The starting design was a 121-residue nanobody set against a heme-binding protein from Pseudomonadota.

Target sequence: MGLNLAIAITDDGGHLIAFERADATPFLAAEVAINKAWTAASFGLDTMIWNQVVAQPATAPLANHPRVMPVGGGVPIVVGGRVVGGIGISGGAAQQDHDMAVAALEAAGLEVSK

Starting nanobody: QVQLQESGGGLVQPGGSLRLSCAASGRTVRIFFASWFRQAPGKEREFVAVALWGGDHGFYADSVQGRFTVSRDDAKNTVYLQMNSLKPEDTAVYYCAILTPRGGFPSYDYWGQGTQVTVSA

Predicted structure:
């Protein structure tokens, strides 16, 4: 049971409104989860997709922004077709973090943007 | 095992208010998300609201935004839905569901049996 995960929720302005971590979670994972939520909420775009965006020469400089976290695990929170916030999970592999974020939103009854 | 019990439903006139409760009992659990859903006869169950942990923050369906408010009392493992300015279209069975941690993240849910809310003149 020694999972070292962090989970963060932001509003649609990128403000942190909920955060949880395991006691042993490294501080980097906590900061990364927060920035994943922020990044996903900003343009309404999964951070998994952001990873592809920053791989393009024209948009690669966005990865240099101090808050942009283009690593899977951030997912926009959507209600009625409108982005209302973001969720970010860190501590597993990028795909695992993404899948956990999607599963949590779906179980809560929230939409997941595609 | 965790058991959920909704209460507070009833018959109310349009414009009235009700406060629903969802009490969790059984093993001590930490609640991450607590969601309210509703189902009217002949319709699919729909999302109403979700309460986040650690405060009174939540997200709401457009149809209830500004009229319904979620809150929670972590000491009692109870989640509330305050319903104001009720309309006939709010008539439904209201269900609560919670997500609890498994391995430090929300991944398992429990459901209540529902409480009837009827809004009619």
């Amino acid at each position: 049971m020694g999972l070292n995960l962090a989970i963060a929720i932001t509003d649609d302005g990128g403000h942190l409104i909920a955060f949880e971590r395991a006691d042993a979670t490294p501080f980097l994972a906590a900061e990364v989860a927060i920035n994943k939520a922020w990044t996903a909420a900003s343009f309404g775009l999964d951070t998994m997709i952001w990873n592809q965006v920053v791989a393009q020469p024209a948009t690669a400089p966005l990865a240099n922004h101090p808050r942009v976290m283009p690593v899977g695990g951030g997912v926009p929170i959507v209600v009625g077709g409108r982005v209302v916030g973001g969720i970010g999970i860190s501590g597993g592999a990028a795909q695992q973090d993404h899948d956990m974020a999607v599963a949590a939103l779906e179980a809560a009854g929230l939409e997941v943007s595609k | 095992q965790v058991q959920l019990q909704e209460s507070g439903g009833g018959l109310v006139q349009p414009g009235g208010s009700l406060r629903l409760s969802c009490a969790a009992s059984g093993r001590t659990v930490r609640i991450f998300f607590a969601s309210w859903f509703r189902q009217a006869p002949g319709k699919e169950r729909e999302f109403v609201a979700v309460a986040l942990w650690g405060g009174d923050h939540g997200f709401y369906a457009d149809s209830v935004q500004g009229r319904f408010t979620v809150s929670r009392d972590d000491a009692k493992n109870t989640v509330y839905l305050q319903m104001n300015s009720l309309k006939p279209e709010d008539t439904a069975v209201y269900y609560c569901a919670i997500l609890t941690p498994r391995g430090g993240f929300p991944s398992y849910d429990y459901w209540g049996q529902g409480t009837q809310v009827t809004v009619s003149a």

The structures and binding effects described here, however plausible, were computed and never measured. Numbering is sequential along each chain, not by an antibody scheme, and residues belong to the binder unless marked as the target's.

The interface was mostly hydrophobic. CDR2 covered strand residues including target I9 and I17, CDR3 lay along the helix bearing target M100 to A108, and CDR1 reached both surfaces. Framework F37 and F47 met the loop at target G109, while R30 and D62 formed salt bridges with target E20 and R82, respectively. Each design was made from the best so far, the incumbent.

The first design changed V to Y at position 50 and L to F at position 99. V50 had rested on target L110, and L99 on target A104 and A107. The variant was predicted to bind far worse. No reliable pose emerged, perhaps because the rings needed more room.

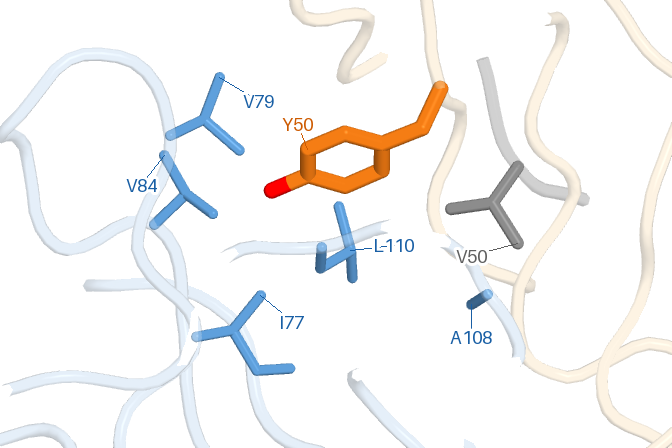
V to Y at position 50, with the old side chain gray, the new one orange, and target residues including V79 and L110 blue. In every panel, a dashed line is a polar contact in that particular model; a bond that most other predictions lack is treated as absent in the text.

The second changed S to Y at position 35 and F to V at position 105. S35 had hydrogen-bonded to the backbone of target A108, and F105 had touched target M100. Predicted affinity decreased sharply. The pose was uncertain, but tyrosine may not have fitted where serine approached the backbone.

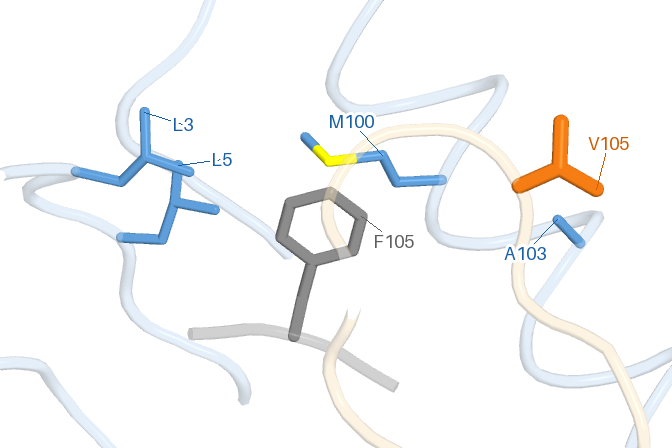
F to V at position 105, overlaid on the earlier pose beside target L3, L5 and M100.

Next came F to I at position 32, F to L at position 33 and L to V at position 99. F32 had contacted target E20; F33, target I9, A104 and A108; and L99, the helix. This form was predicted to perform far worse than the incumbent. It had no dependable placement, possibly because shrinking all three removed too much packing surface.

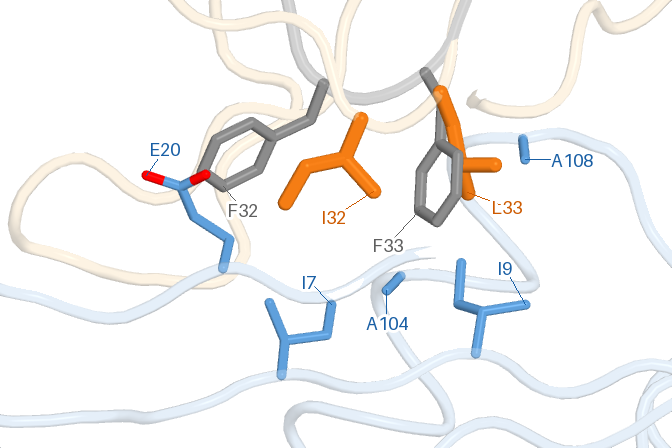
F to I at position 32 and F to L at position 33, near target I9, E20 and A108.

The fourth design changed V to F at position 50, against target L110, and G to F at position 103, which had grazed target M1. Modelled binding was severely impaired. No clear pose was available to explain it, though both designs with a ring at position 50 had now fared badly.

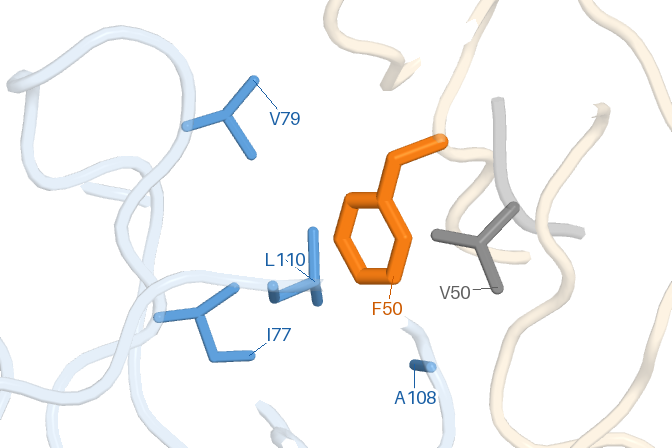
V to F at position 50, near target I77, V79 and L110.

The fifth changed F to Y at position 32, beside target E20, and S to A at position 35, the partner of target A108. The computed association was much weaker than the incumbent's. The geometry was unresolved; either adding a hydroxyl at 32 or removing one at 35 could have been responsible.

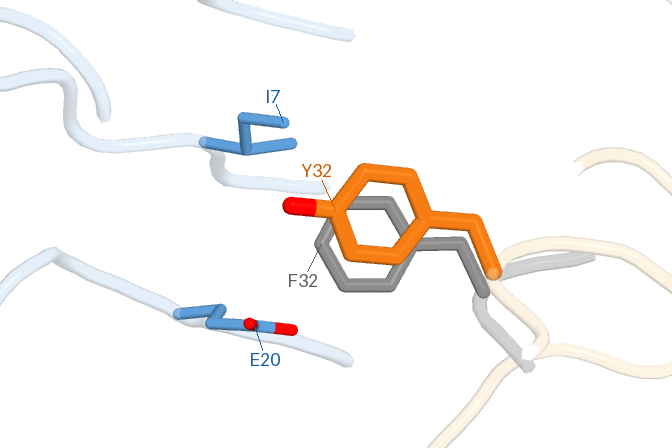
F to Y at position 32, near target I7 and E20.

The sixth changed F to W at position 33 and S to F at position 35, both of which had contacted target A108. With these mutations, predicted affinity fell steeply. No convincing complex resulted, plausibly because larger residues crowded the end of the helix.

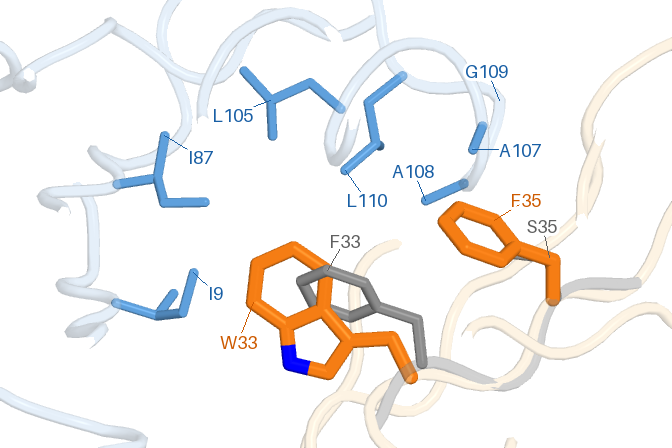
F to W at position 33 and S to F at position 35, overlaid on the earlier pose beside target I9 and A108.

The seventh changed F to Y at position 59, L to D at position 99 and P to Q at position 106. F59 had lain against target I9, I77, V84 and L110, L99 had met the helix, and P106 had brushed target A104. The variant was expected to bind far worse. Its pose was undetermined, but polar groups probably suited these nonpolar surfaces poorly.

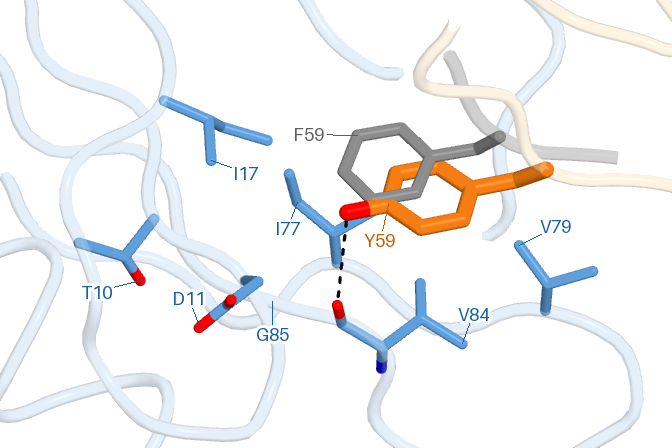
F to Y at position 59, near target I17, I77 and V84.

The eighth, still built on the starting design, changed F to W at position 59, L to V at position 99 and P to V at position 101. F59 and L99 had occupied those same hydrophobic sites, while P101 had lacked a steady contact. Predicted affinity increased greatly, making this the incumbent. W59 added target I17 and V79, V99 shifted to target A107 and A108, and V101 met target E20. F32 and F33 gained packing, while L52 and W53 lost some and R30 lost its salt bridge. The broader indole may have filled its patch better, although no mutation was tested alone.

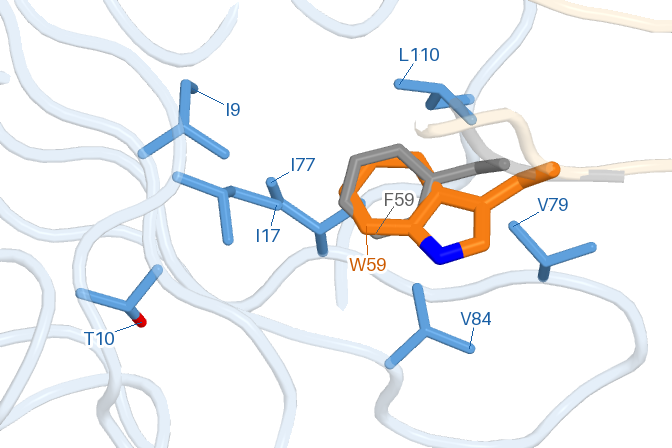
F to W at position 59, near target I17, I77, V79 and V84.

The ninth changed V to L at position 99, on target A107 and A108, and G to S at position 104, whose backbone had hydrogen-bonded to target E20. This form was computed to perform far worse than the new incumbent. It could not be placed reliably; the loop may have needed the shorter valine, glycine's flexibility, or both.

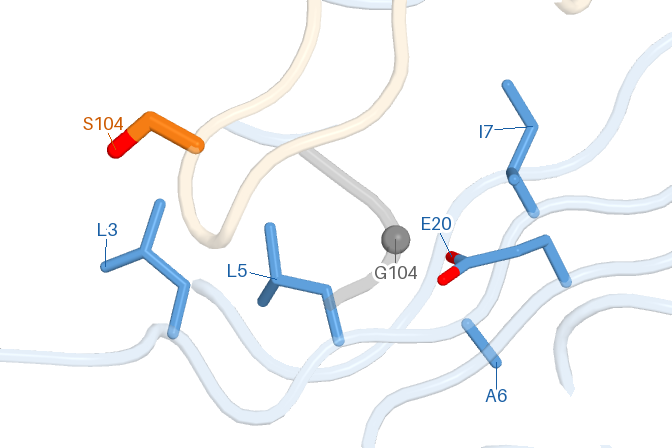
G to S at position 104, overlaid on the earlier pose beside target L5, I7 and E20.

The tenth changed W to G at position 53 and F to K at position 105. By then W53 only skimmed target I17, A18 and F19, while F105 lay against target L3, L5 and M100. Predicted binding improved, and both mutations were kept. G53 and K105 made only glancing contacts, but V101 gained target I7. Shedding bulk may have let the loops settle, though the contacts did not clearly explain the gain.

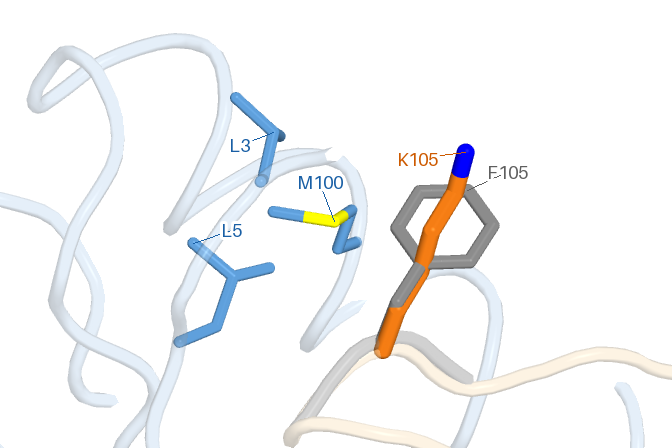
F to K at position 105, near target L3, L5 and M100.

The eleventh changed V to F at position 29, which had no lasting contact, and L to V at position 52, which had touched target I17. The modelled association was stronger than the incumbent's, and this design replaced it. V52 reached target I9 as well as I17, F29 found no steady partner, and V50 lost target L110. Compact valine perhaps fitted the strands better, but an indirect effect of F29 remained possible.

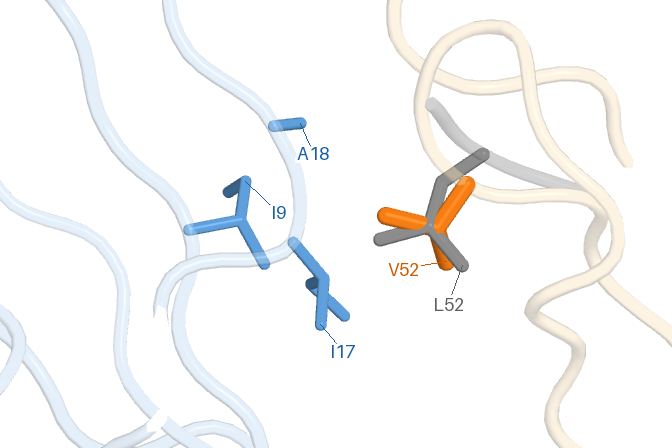
L to V at position 52, near target I9, I17 and A18.

The twelfth changed G to I at position 103 and Y to I at position 108. G103 had shared a backbone-to-backbone hydrogen bond with target L5, and Y108 had covered target A103 and A107. With this pair, computed affinity fell sharply. I103 merely grazed target L3, I108 made no steady contact, and G104 lost its bond to target E20. A branched side chain at 103 may have displaced the loop.

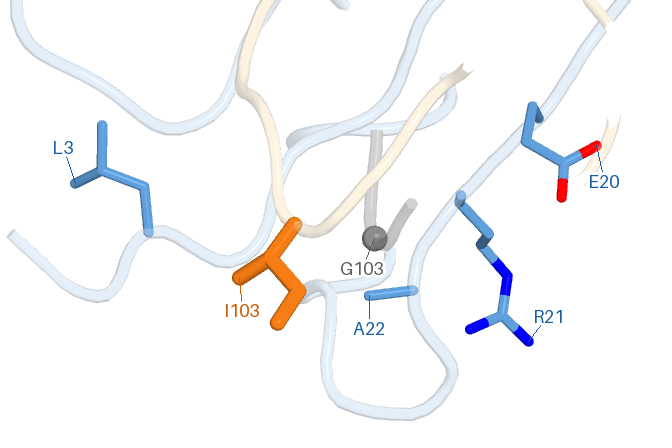
G to I at position 103, near target L3, E20 and A22.

The thirteenth changed G to I at position 104, the partner of target E20, and K to L at position 105, which now rested on target L3 and L5. The variant was predicted to bind far worse. I104 touched target G2 instead, L105 disengaged, and P106 lost target I89 and A104, suggesting that CDR3 had shifted.

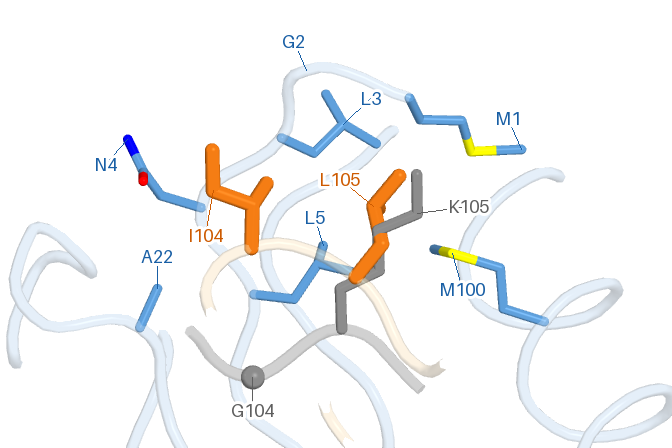
G to I at position 104 and K to L at position 105, near target G2, L3 and L5, with the old binder overlaid on the new pose.

The fourteenth changed F to H at position 32 and Y to L at position 108. F32 had spanned target I7, I9, A18, F19 and E20, and Y108 had lain on the helix. Predicted affinity decreased. H32 kept target I7 and hydrogen-bonded to target E20, while L108 lost steady contact. The new bond apparently did not repay the lost aromatic packing.

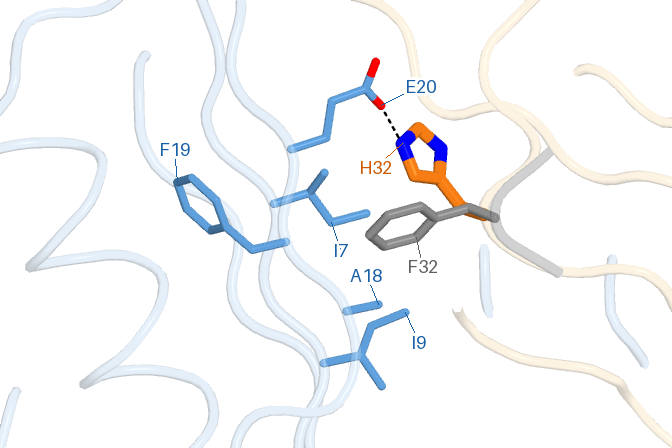
F to H at position 32, near target I7, I9 and E20.

The fifteenth changed R to I at position 30, K to G at position 105 and P to K at position 106. R30 had hydrogen-bonded to the backbone of target F19, K105 had met target L3 and L5, and P106 had contacted target I89, M100 and A104. This form was expected to perform far worse than the incumbent. I30 touched target E20, but G105 and K106 scarcely reached the target, and G103 lost its backbone bond. Losing proline's rigidity may have helped unseat the loop.

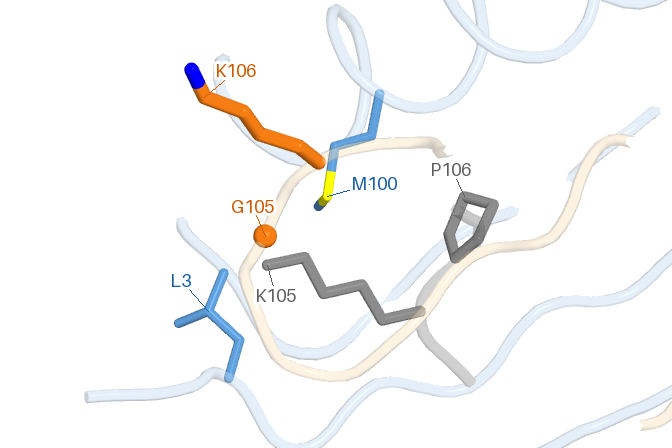
K to G at position 105 and P to K at position 106, near target L3 and M100, with the old binder overlaid on the new pose.

The sixteenth changed G to Y at position 103 and K to G at position 105, both of which had engaged target L5. Modelled binding was greatly impaired. Y103 lay on target M1, G105 only brushed target L5, and the backbone bonds at 103 and 104 disappeared. Packing at the target's chain end seemed a poor substitute.

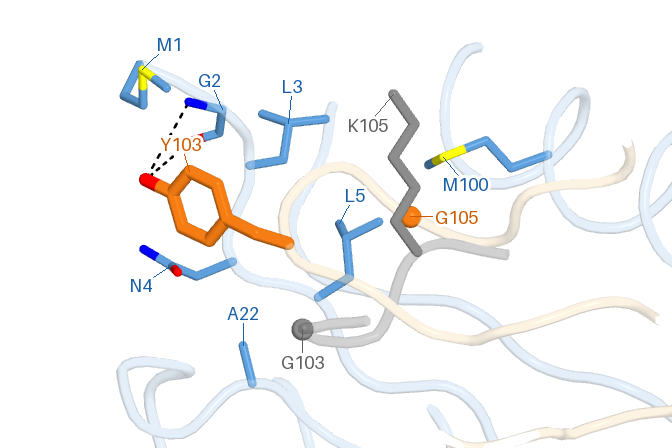
G to Y at position 103 and K to G at position 105, near target M1, L3 and L5.

The seventeenth changed S to D at position 35, V to L at position 52 and G to E at position 104. S35 had bonded to target A108, V52 had touched target I9 and I17, and G104 had bonded to target E20. The predicted association was much weaker than the incumbent's. No trustworthy pose emerged; D35 may have been costly to bury, and E104 may have repelled target E20.

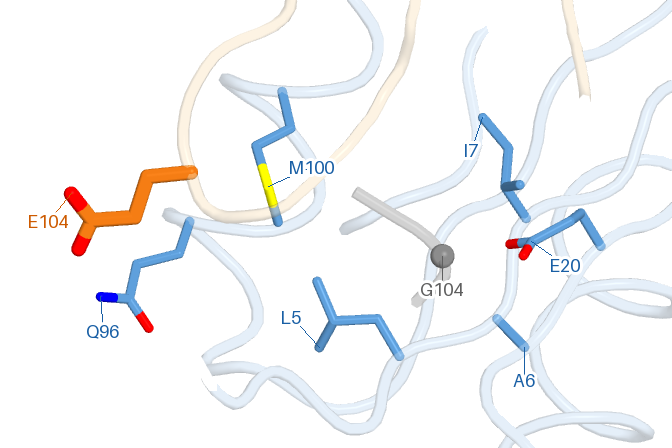
G to E at position 104, overlaid on the earlier pose beside target L5, I7 and E20.

The eighteenth changed G to L at position 103, bonded to target L5, and K to F at position 105, on target L3 and L5. With these mutations, expected affinity fell steeply. L103 reached target A22, and F105 covered target M1, L5 and M100. R30 regained its salt bridge but lost its bond to target F19, and the backbone bonds at 103 and 104 vanished, again suggesting that the loop needed glycine to approach closely.

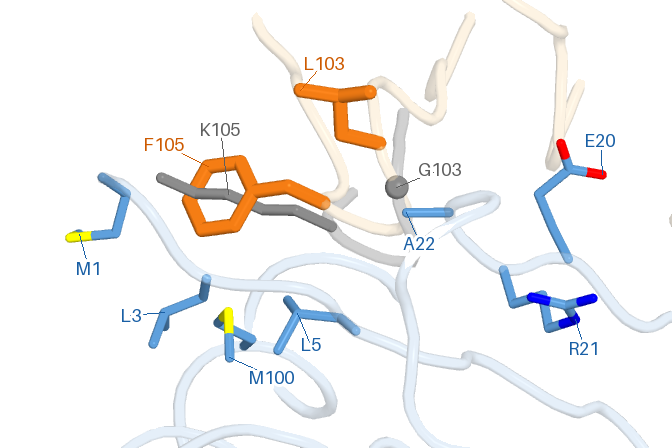
G to L at position 103 and K to F at position 105, near target L5, A22 and M100.

The best design overall was the eleventh, predicted to bind far better than the start. It carried the new residues F29, V52, G53, W59, V99, V101 and K105.

Final nanobody: QVQLQESGGGLVQPGGSLRLSCAASGRTFRIFFASWFRQAPGKEREFVAVAVGGGDHGWYADSVQGRFTVSRDDAKNTVYLQMNSLKPEDTAVYYCAIVTVRGGKPSYDYWGQGTQVTVSA

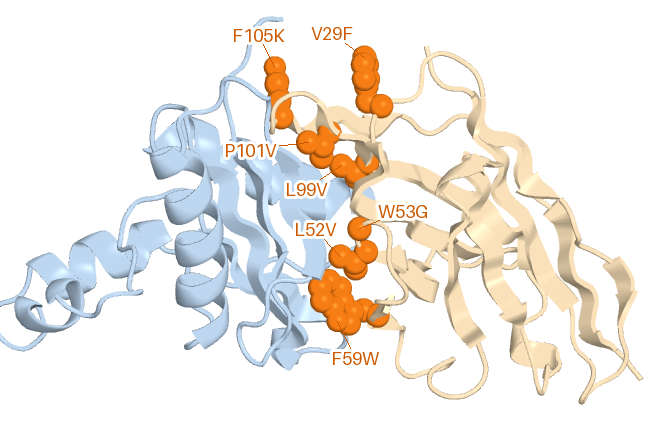
The final complex, with the target pale blue, the binder pale orange, and side chains that differ from the start as orange spheres.

The predictions favored a hydrophobic face of carefully matched sizes. Aromatic F32, F33 and W59 covered the target's strands, F37 and F47 met the loop around target G109, and Y108 lay on the helix. Compact valines at 52, 99 and 101 completed the packing, though each arrived with other mutations. Polar contacts came from a small S35 and a long R30, both bonding to the target's backbone, and from D62 pairing with target R82.

In CDR3, the predictions favored glycines at 103 and 104, whose backbones bonded to target L5 and E20, with proline at 106. Large aromatics were dispensable at 53 and 105, as was the R30 salt bridge. Although tested only in combinations, the changes to avoid were any side chain at 103 or 104, rings at 50, replacement of F32, F33, S35 or Y108, and a ring or negative charge at 99.